The target was SpoIIAA-like, from Ekhidna.

Target sequence: MQGLYTEIHNEKEIVVIDYSIVPHELEFDLMKYSLEYITKYERTSALVLEIISRVKLKQEILDYFPQYFDEIKGHVKRWGSVGFGKLIFKEMIDTKLITPRPGENRNIDWFETKEEALEFLIQDYQ

Starting nanobody, numbered sequentially along its chain: ELQLVESGGGLVQAGGSLTVSCAASGFTLSKYAMGWSRQAPGKERELVAAIFKNGSTDYADTVKGRFTISRDNAKNTLYLQMNSLKPEDTAMYYCAKFDFSPNGLRIYWGQGTQVTVSG

This is the structural model for those sequences.
Amino acid sequence: MQGLYTEIHNEKEIVVIDYSIVPHELEFDLMKYSLEYITKYERTSALVLEIISRVKLKQEILDYFPQYFDEIKGHVKRWGSVGFGKLIFKEMIDTKLITPRPGENRNIDWFETKEEALEFLIQDYQ
Amino acid sequence: ELQLVESGGGLVQAGGSLTVSCAASGFTLSKYAMGWSRQAPGKERELVAAIFKNGSTDYADTVKGRFTISRDNAKNTLYLQMNSLKPEDTAMYYCAKFDFSPNGLRIYWGQGTQVTVSG
């Protein structure tokens, strides 16, 4: 589906979810497709880069967030988001609407630039 | 009963300034993340500014440096100061309350106030 592709960085496969290259009416479809795609990864194996062009305000998308993250997080090693909405993601974590996997360092975070997010995603240390 | 009532919209010339207000009732504004969204004709509603419980703010790139969100907790009122206005800022402006919980995010909206930028 348009908006989901892979890139290779430092010999690691990165799943890219790029909302900036799809029409607004397809954003929910991309979100649902990304769940199907990433849940086929082995436990704790996917490295995900999410590129956000704007905050999505449709209630159907917002209603889906808790289920989406709950189902996808077990397959994700690290998730990095870029774009507008960093404080909203922080509040989702603070209120436990989304939860990182239990354990060590945070495996879900957001960044000002793609380069910062990629550094986070490809790091070798736990 | 929760209510959000926007006011202060109007016609302003490009380059001008305008402040819109949102009077909140039925809840304590400072206990929630609040925001301003806008909807231009034929476009989807977009969030342009947010203020969080601890006072931190976040802005869309299209308004950053020109718009300032603030609140007056004693008056239970949210503000958006808009400077250097452009015709593309023409939209209905809506106050938003964000209700984050483990069960989901609910957004509550006001009825909006029209801002029209001519020139």

Every structure here, and every gain, loss or tie, was estimated by computation rather than measured.

The first mutant carried two changes in the binder's CDR3, G to A at position 104 and L to D at position 105. G104 had grazed target L97, while L105 had rested on target L62 and made a backbone hydrogen bond to target Q59. The mutant ranked far below its parent, the starting design. It could not be placed reliably on the target, so its contacts were unknown. A charge beside a nonpolar leucine was a plausible cause, although the two changes were not separated.

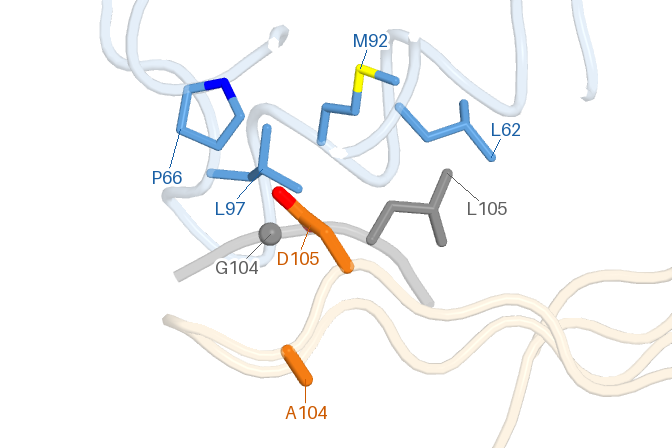
L to D at position 105 and G to A at position 104, overlaid on the parent's pose near target L62, P66, M92 and L97, with old side chains gray, new ones orange and target residues blue. Only one of the repeated predictions is pictured each time, with dashes for its possible hydrogen bonds; the discussion ignores those that don't recur across predictions.

Next came D to E at position 58 in CDR2, where the aspartate had lain against target F84 and L87. Predicted affinity rose, and this mutant became the parent. The glutamate kept those contacts, added target G85, and hydrogen-bonded to the backbone of target G85, K86 and L87. Its extra methylene probably brought the carboxylate within reach of the start of a helix, where exposed backbone NH groups welcome a negative charge.

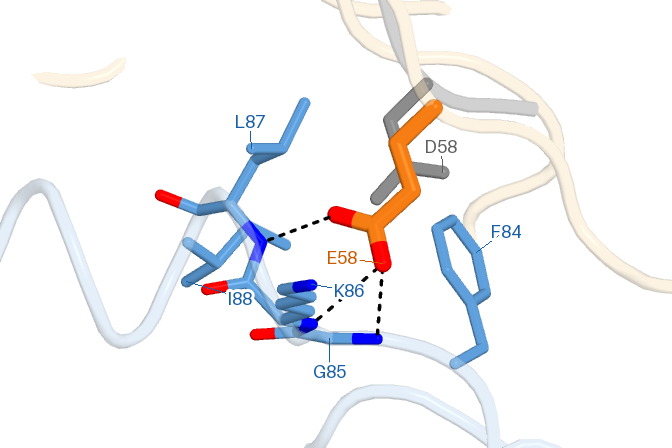
D to E at position 58, beside target F84, G85, K86, L87 and I88.

A to V at position 33 in CDR1 was paired with F to M at position 52 in CDR2. A33 had made no consistent contact, whereas F52 had touched target L87, I88 and E91. The result was a predicted gain, and both changes were carried forward. V33 reached target E91, M52 kept only target L87, and binder E58 added a hydrogen bond to the backbone of target I88. Shifting bulk from 52 to 33 may have seated the helix better.

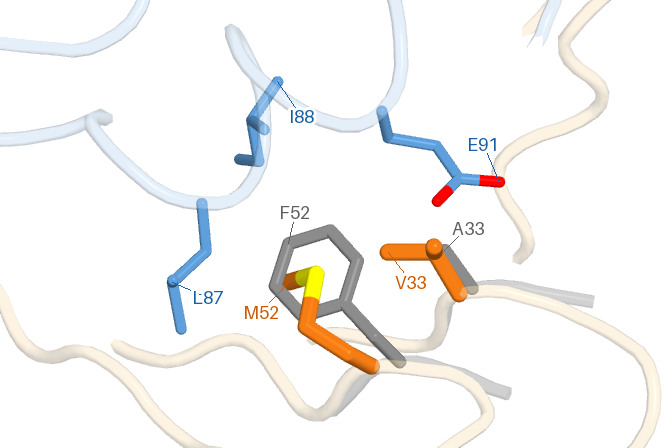
F to M at position 52 and A to V at position 33, with target L87, I88 and E91.

The same sites changed again, V to I at position 33 and M to A at position 52. The valine had contacted target E91, and the methionine target L87. This mutant was superior by the score and became the parent. I33 spanned target L87, I88 and E91, while A52 still met L87. Binder E44 gained a salt bridge to target K58, binder E58 a contact with target K86, and binder F98 one with target L57, though the bond to the target's I88 backbone disappeared. Isoleucine seemed to take over the surface once covered by F52, with alanine leaving it room.

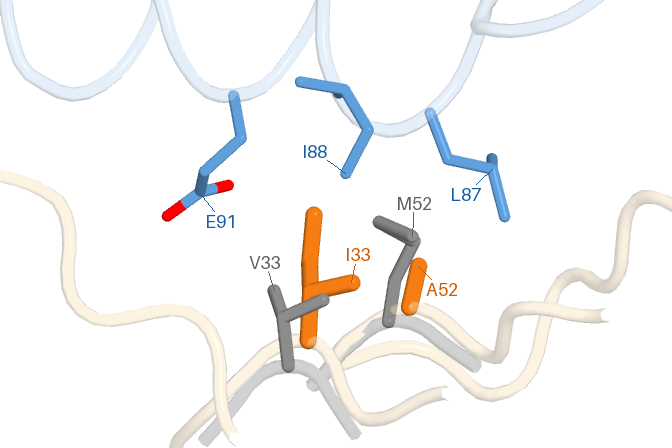
V to I at position 33 and M to A at position 52, with target L87, I88 and E91.

Another mutant combined E to V at position 58 with L to Y at position 105. E58 had lain along target residues 84 to 87, bonding to the backbone there, and L105 had engaged target Q59 and L62. Predicted affinity fell sharply. Y105 preserved the leucine's contacts, but V58 touched only target F84 and L87. Binder R45 also left target L57, while binder K64 gained a salt bridge to target E112. Removing the carboxylate was a likely cause, though the bulkier tyrosine could have contributed.

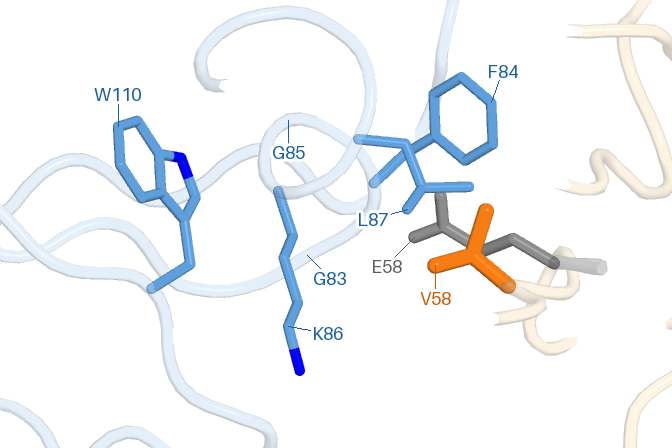
E to V at position 58, near target F84, G85, K86 and L87.

I to F at position 33 came with L to I at position 105. I33 had covered target L87, I88 and E91, and L105 had met target Q59 and L62. The mutant ranked about level with the parent, which was retained. I105 added target F65, M92 and L97, and binder S56 met target L87. However, F33 lost target E91, binder A52 lost target L87, and binder R45 lost target L57. Wider nonpolar packing at one site may have offset a poorer fit at the other.

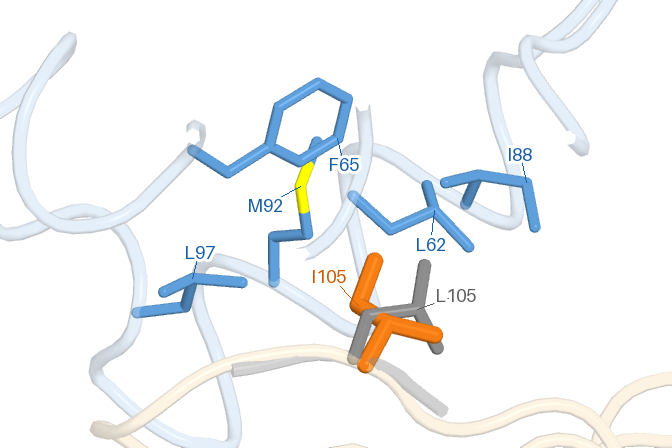
L to I at position 105, among target L62, F65, I88, M92 and L97.

The next changes were A to L at position 52 and R to Y at position 106, whose old side chains had rested on target L87 and Q59, respectively. A large predicted loss followed. Both replacements kept those partners, but binder I33 lost target L87 and binder R45 lost target L57. The leucine may have crowded I33 away from part of the helix, although a cost from the tyrosine could not be excluded.

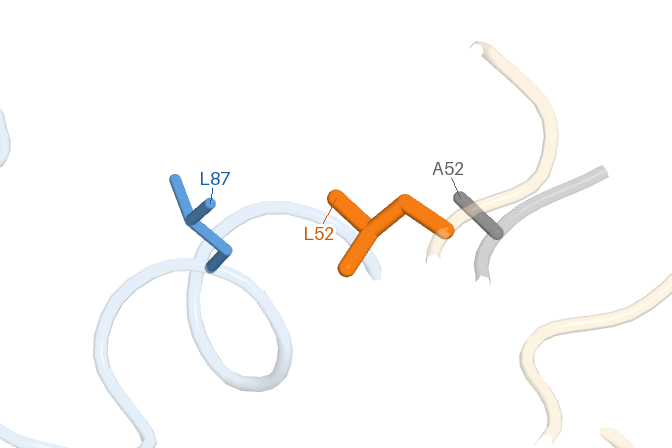
A to L at position 52, beside target L87.

E to D at position 58 was tested with N to R at position 103. E58 had bonded to the backbone of target residues 85 to 87, while N103 had only brushed target P66. Predicted affinity was essentially unchanged, and the parent stayed. R103 remained peripheral, and D58 touched target F84, K86 and L87 without the hydrogen bonds. Given the earlier advantage of glutamate, the contacts did not explain this tie.

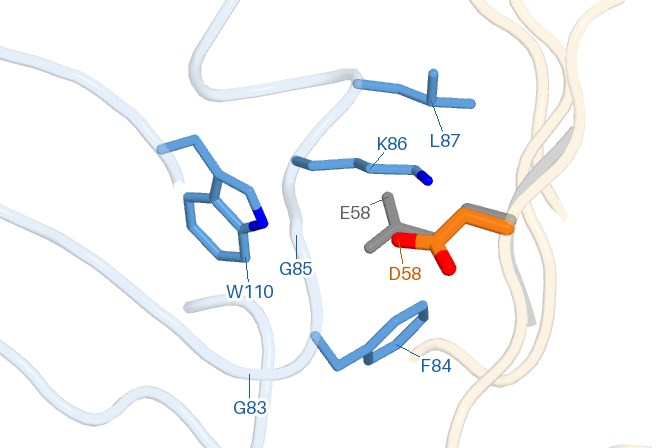
E to D at position 58, near target F84, G85, K86 and L87.

T to F at position 57 was combined with P to Q at position 102. T57 had made glancing contact with target L87, as had P102 with target T95, K96 and L97. The mutant was neither superior nor inferior by the score, and was set aside. F57 still hardly met the target. Q102 lay against target K96 and formed a hydrogen bond between its backbone and that of target T95. That bond may have done little more than replace one to water.

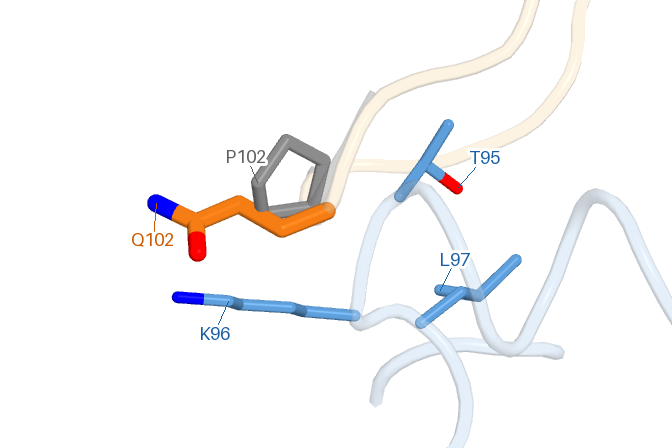
P to Q at position 102, beside target T95, K96 and L97.

A single change followed, R to H at position 106, where arginine had leaned on target Q59. There was no clear predicted gain or loss, so the parent remained. Histidine kept the contact and added a hydrogen bond to the same glutamine. Polar groups must shed water to pair up, which perhaps cancelled the benefit.

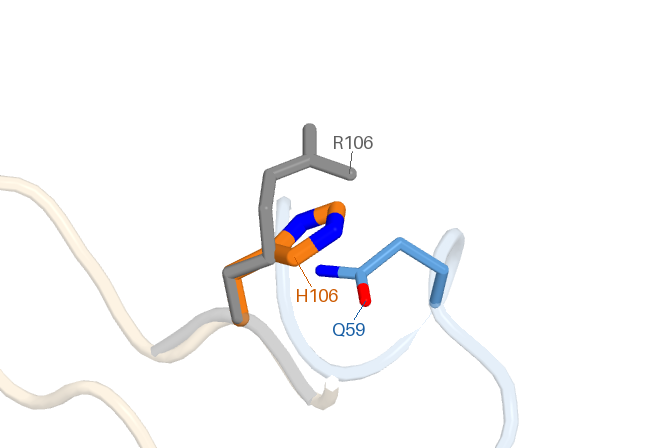
R to H at position 106, beside target Q59.

I to W at position 33 was joined by S to I at position 56. I33 had sat against target L87, I88 and E91, and S56 had skimmed L87. This mutant ranked much lower than the parent. W33 kept the isoleucine's partners and I56 settled on target L87, but binder A52 lost that leucine, and binder R45 and I107 both lost target L57. The added bulk may have wedged the binder out of position, loosening contacts elsewhere.

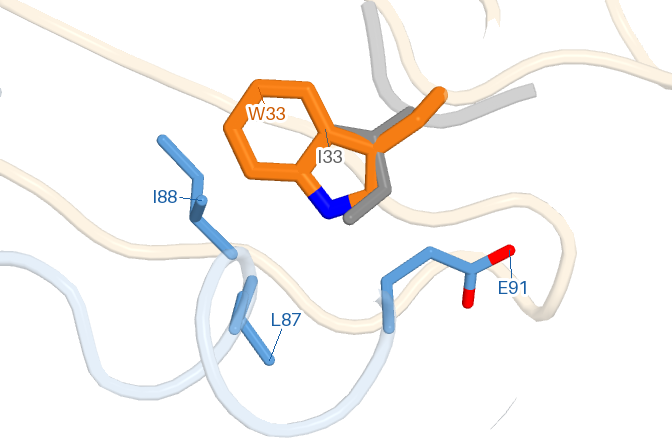
I to W at position 33, with target L87, I88 and E91.

Y to V at position 59 replaced a CDR2 residue that had only grazed target F84. Predicted affinity held about steady, and the change was not kept. Valine's contact was just as faint, suggesting that the aromatic ring had contributed little to the interface.

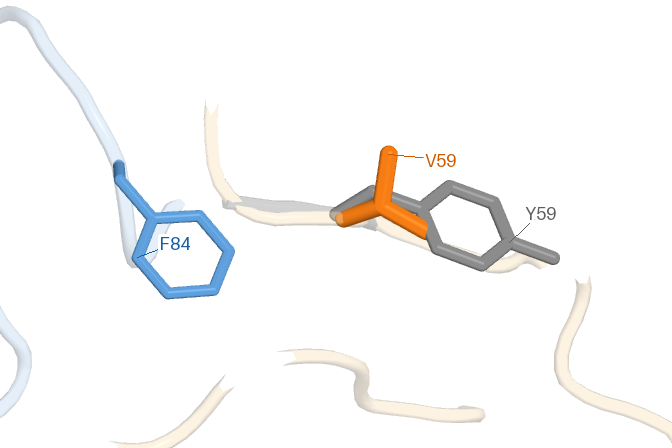
Y to V at position 59, near target F84.

E to D at position 58 returned, now with R to K at position 106. The glutamate had bonded to the target backbone at residues 85 to 87, and the arginine had contacted target Q59. The mutant roughly tied with the parent and did not replace it. D58 touched only target F84 and L87, K106 scarcely reached target Q59, and binder E44 lost its salt bridge to target K58. The thinner contacts did not account for the tie, though retaining a negative charge at binder position 58 may have helped.

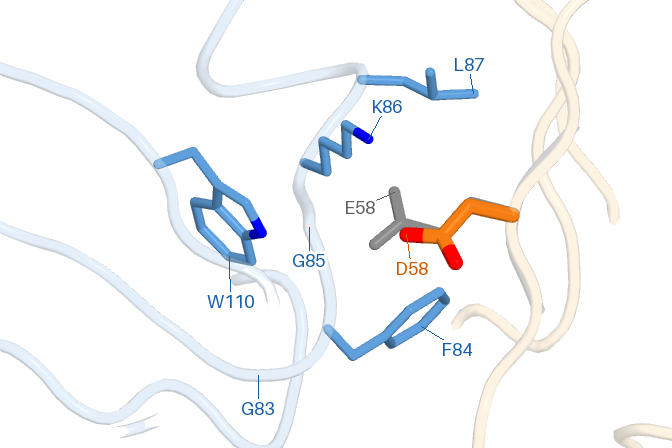
E to D at position 58, with target residues 83 to 87 and W110.

E to W at position 58 was then made alone, at the site where glutamate had lain along target F84, G85, K86 and L87. The mutant was far inferior by the score. Tryptophan contacted target V55, F84 and L87 but made none of the glutamate's hydrogen bonds. Binder L47 gained a backbone bond to target V55, among other new contacts, while binder E44, R45 and A60 lost interactions with target K58, L57 and F84, respectively. A large neutral ring probably both failed to satisfy the start of the helix and shifted the framework.

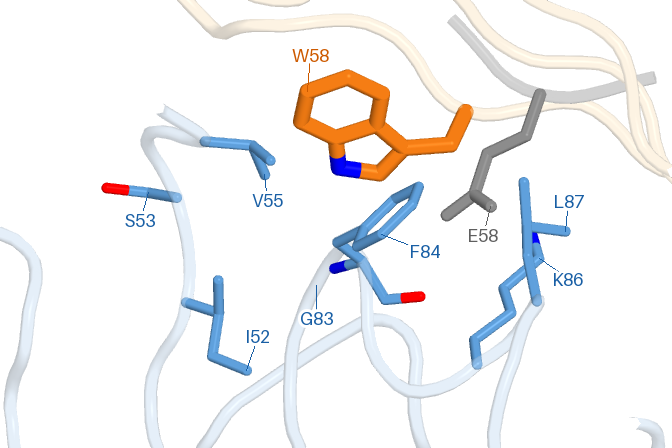
E to W at position 58, near target V55, F84, K86 and L87.

Y to L at position 59 accompanied R to Q at position 106. Y59 had been at the fringe of target F84, and R106 had lain against target Q59. The ranking hardly moved, leaving the parent in place. L59 stayed marginal, and Q106 traded packing for a hydrogen bond to target Q59. Both positions appeared tolerant of these replacements.

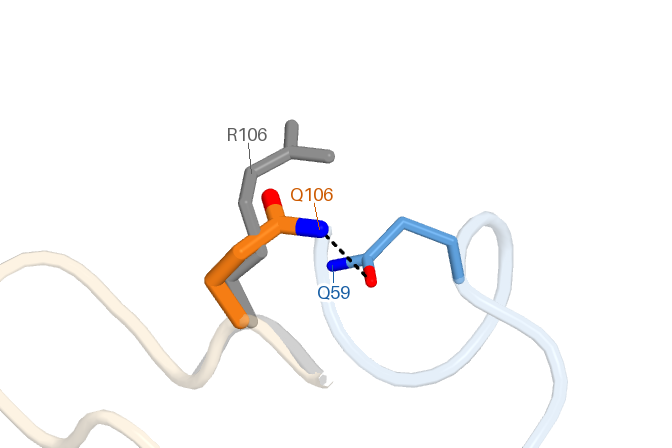
R to Q at position 106, beside target Q59.

In the next mutant, T to I at position 57 was paired with I to V at position 107. T57 had brushed target L87, and I107 had nestled against target L57 and L62. The predicted effect was neutral, and neither change was adopted. Binder I57 remained peripheral, V107 only skimmed target Q59 and L62, and binder R45 and L47 lost target L57. Why this reduced packing carried no clear penalty was not evident.

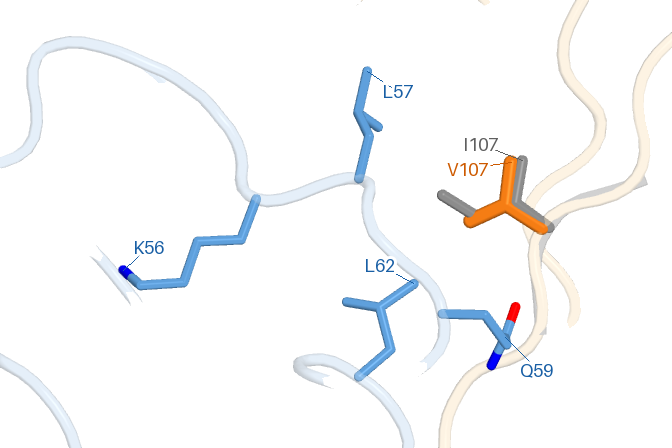
I to V at position 107, among target K56, L57, Q59 and L62.

Two acids were introduced, S to E at position 56 and G to D at position 104. S56 had lightly touched target L87, and G104 target P66 and L97. Predicted affinity stayed about the same, so the parent was kept. E56 formed salt bridges with target K86 and K90 and rested on L87, while D104 found no lasting partner. Binder L105 gained target F65 and L97, and binder F100 lost target T95. Salt bridges near solvent often yield little net benefit, which may have applied here.

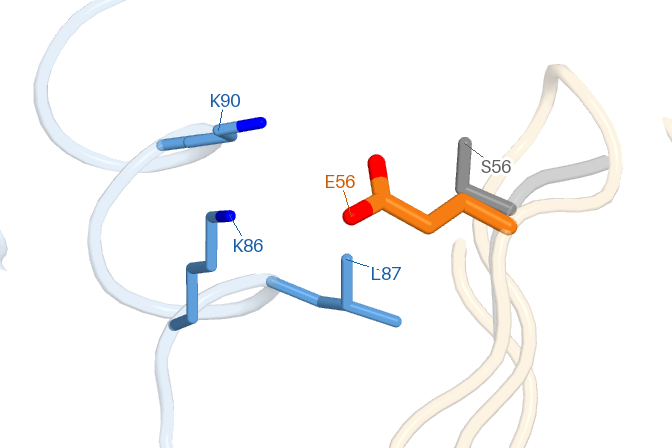
S to E at position 56, with target K86, L87 and K90.

I to W at position 51 was tried with A to I at position 52. I51 had scarcely reached target L87, whereas A52 had sat against it. The predicted loss was large. W51 made no stable target contact, and binder I52 kept target L87, but binder I33 lost that residue and binder R45 lost target L57. The same losses had accompanied leucine at 52, again suggesting crowding, although the tryptophan might also have distorted CDR2.

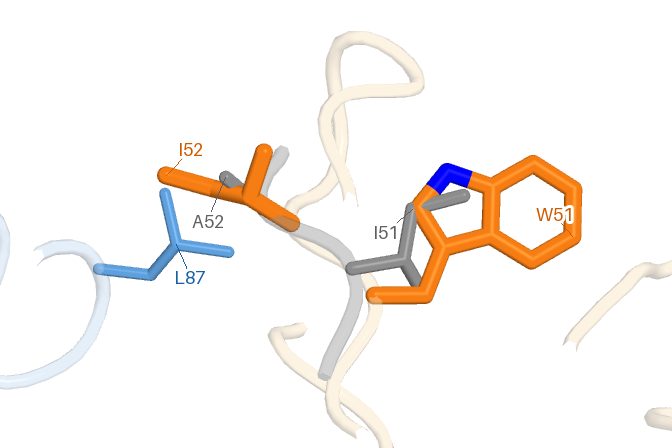
A to I at position 52 and I to W at position 51, near target L87.

The best design overall was the fourth mutant, which ranked far higher than the start and had a confidently predicted interface. Its net changes were A to I at position 33, F to A at position 52 and D to E at position 58.

Final sequence: ELQLVESGGGLVQAGGSLTVSCAASGFTLSKYIMGWSRQAPGKERELVAAIAKNGSTEYADTVKGRFTISRDNAKNTLYLQMNSLKPEDTAMYYCAKFDFSPNGLRIYWGQGTQVTVSG

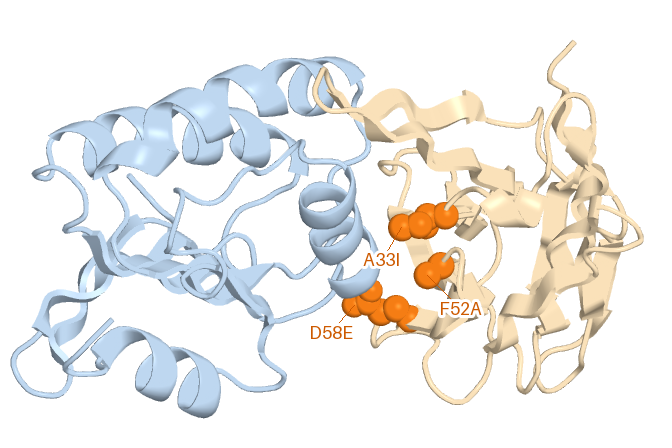
The final complex, with the target pale blue, the binder pale orange and side chains that differ from the start as orange spheres.

The predictions favored a binder that covered the target helix bearing L87, I88, E91 and M92 with nonpolar side chains, chiefly I33 and F100, while binder K53 paired with target E91. A second target patch, around L57 and L62, was met by binder R45, L47, F98, L105, I107 and W109, with binder E44 pairing with target K58. Most of these residues were never varied, so their roles rested on modelled contacts alone.

Among the varied sites, the predictions favored a medium-sized hydrophobic residue at 33 together with a small one at 52, leucine or isoleucine at 105, and an acid at 58. Glutamate there reached the target backbone, although aspartate tied in two later combinations. The clearest thing to avoid was tryptophan at 58. Valine at 58, tryptophan at 33, leucine or isoleucine at 52, and aspartate or tyrosine at 105 also appeared in large predicted losses, each alongside another change. Mutants with extra polar contacts at 56, 102 or 106 brought no clear predicted gain.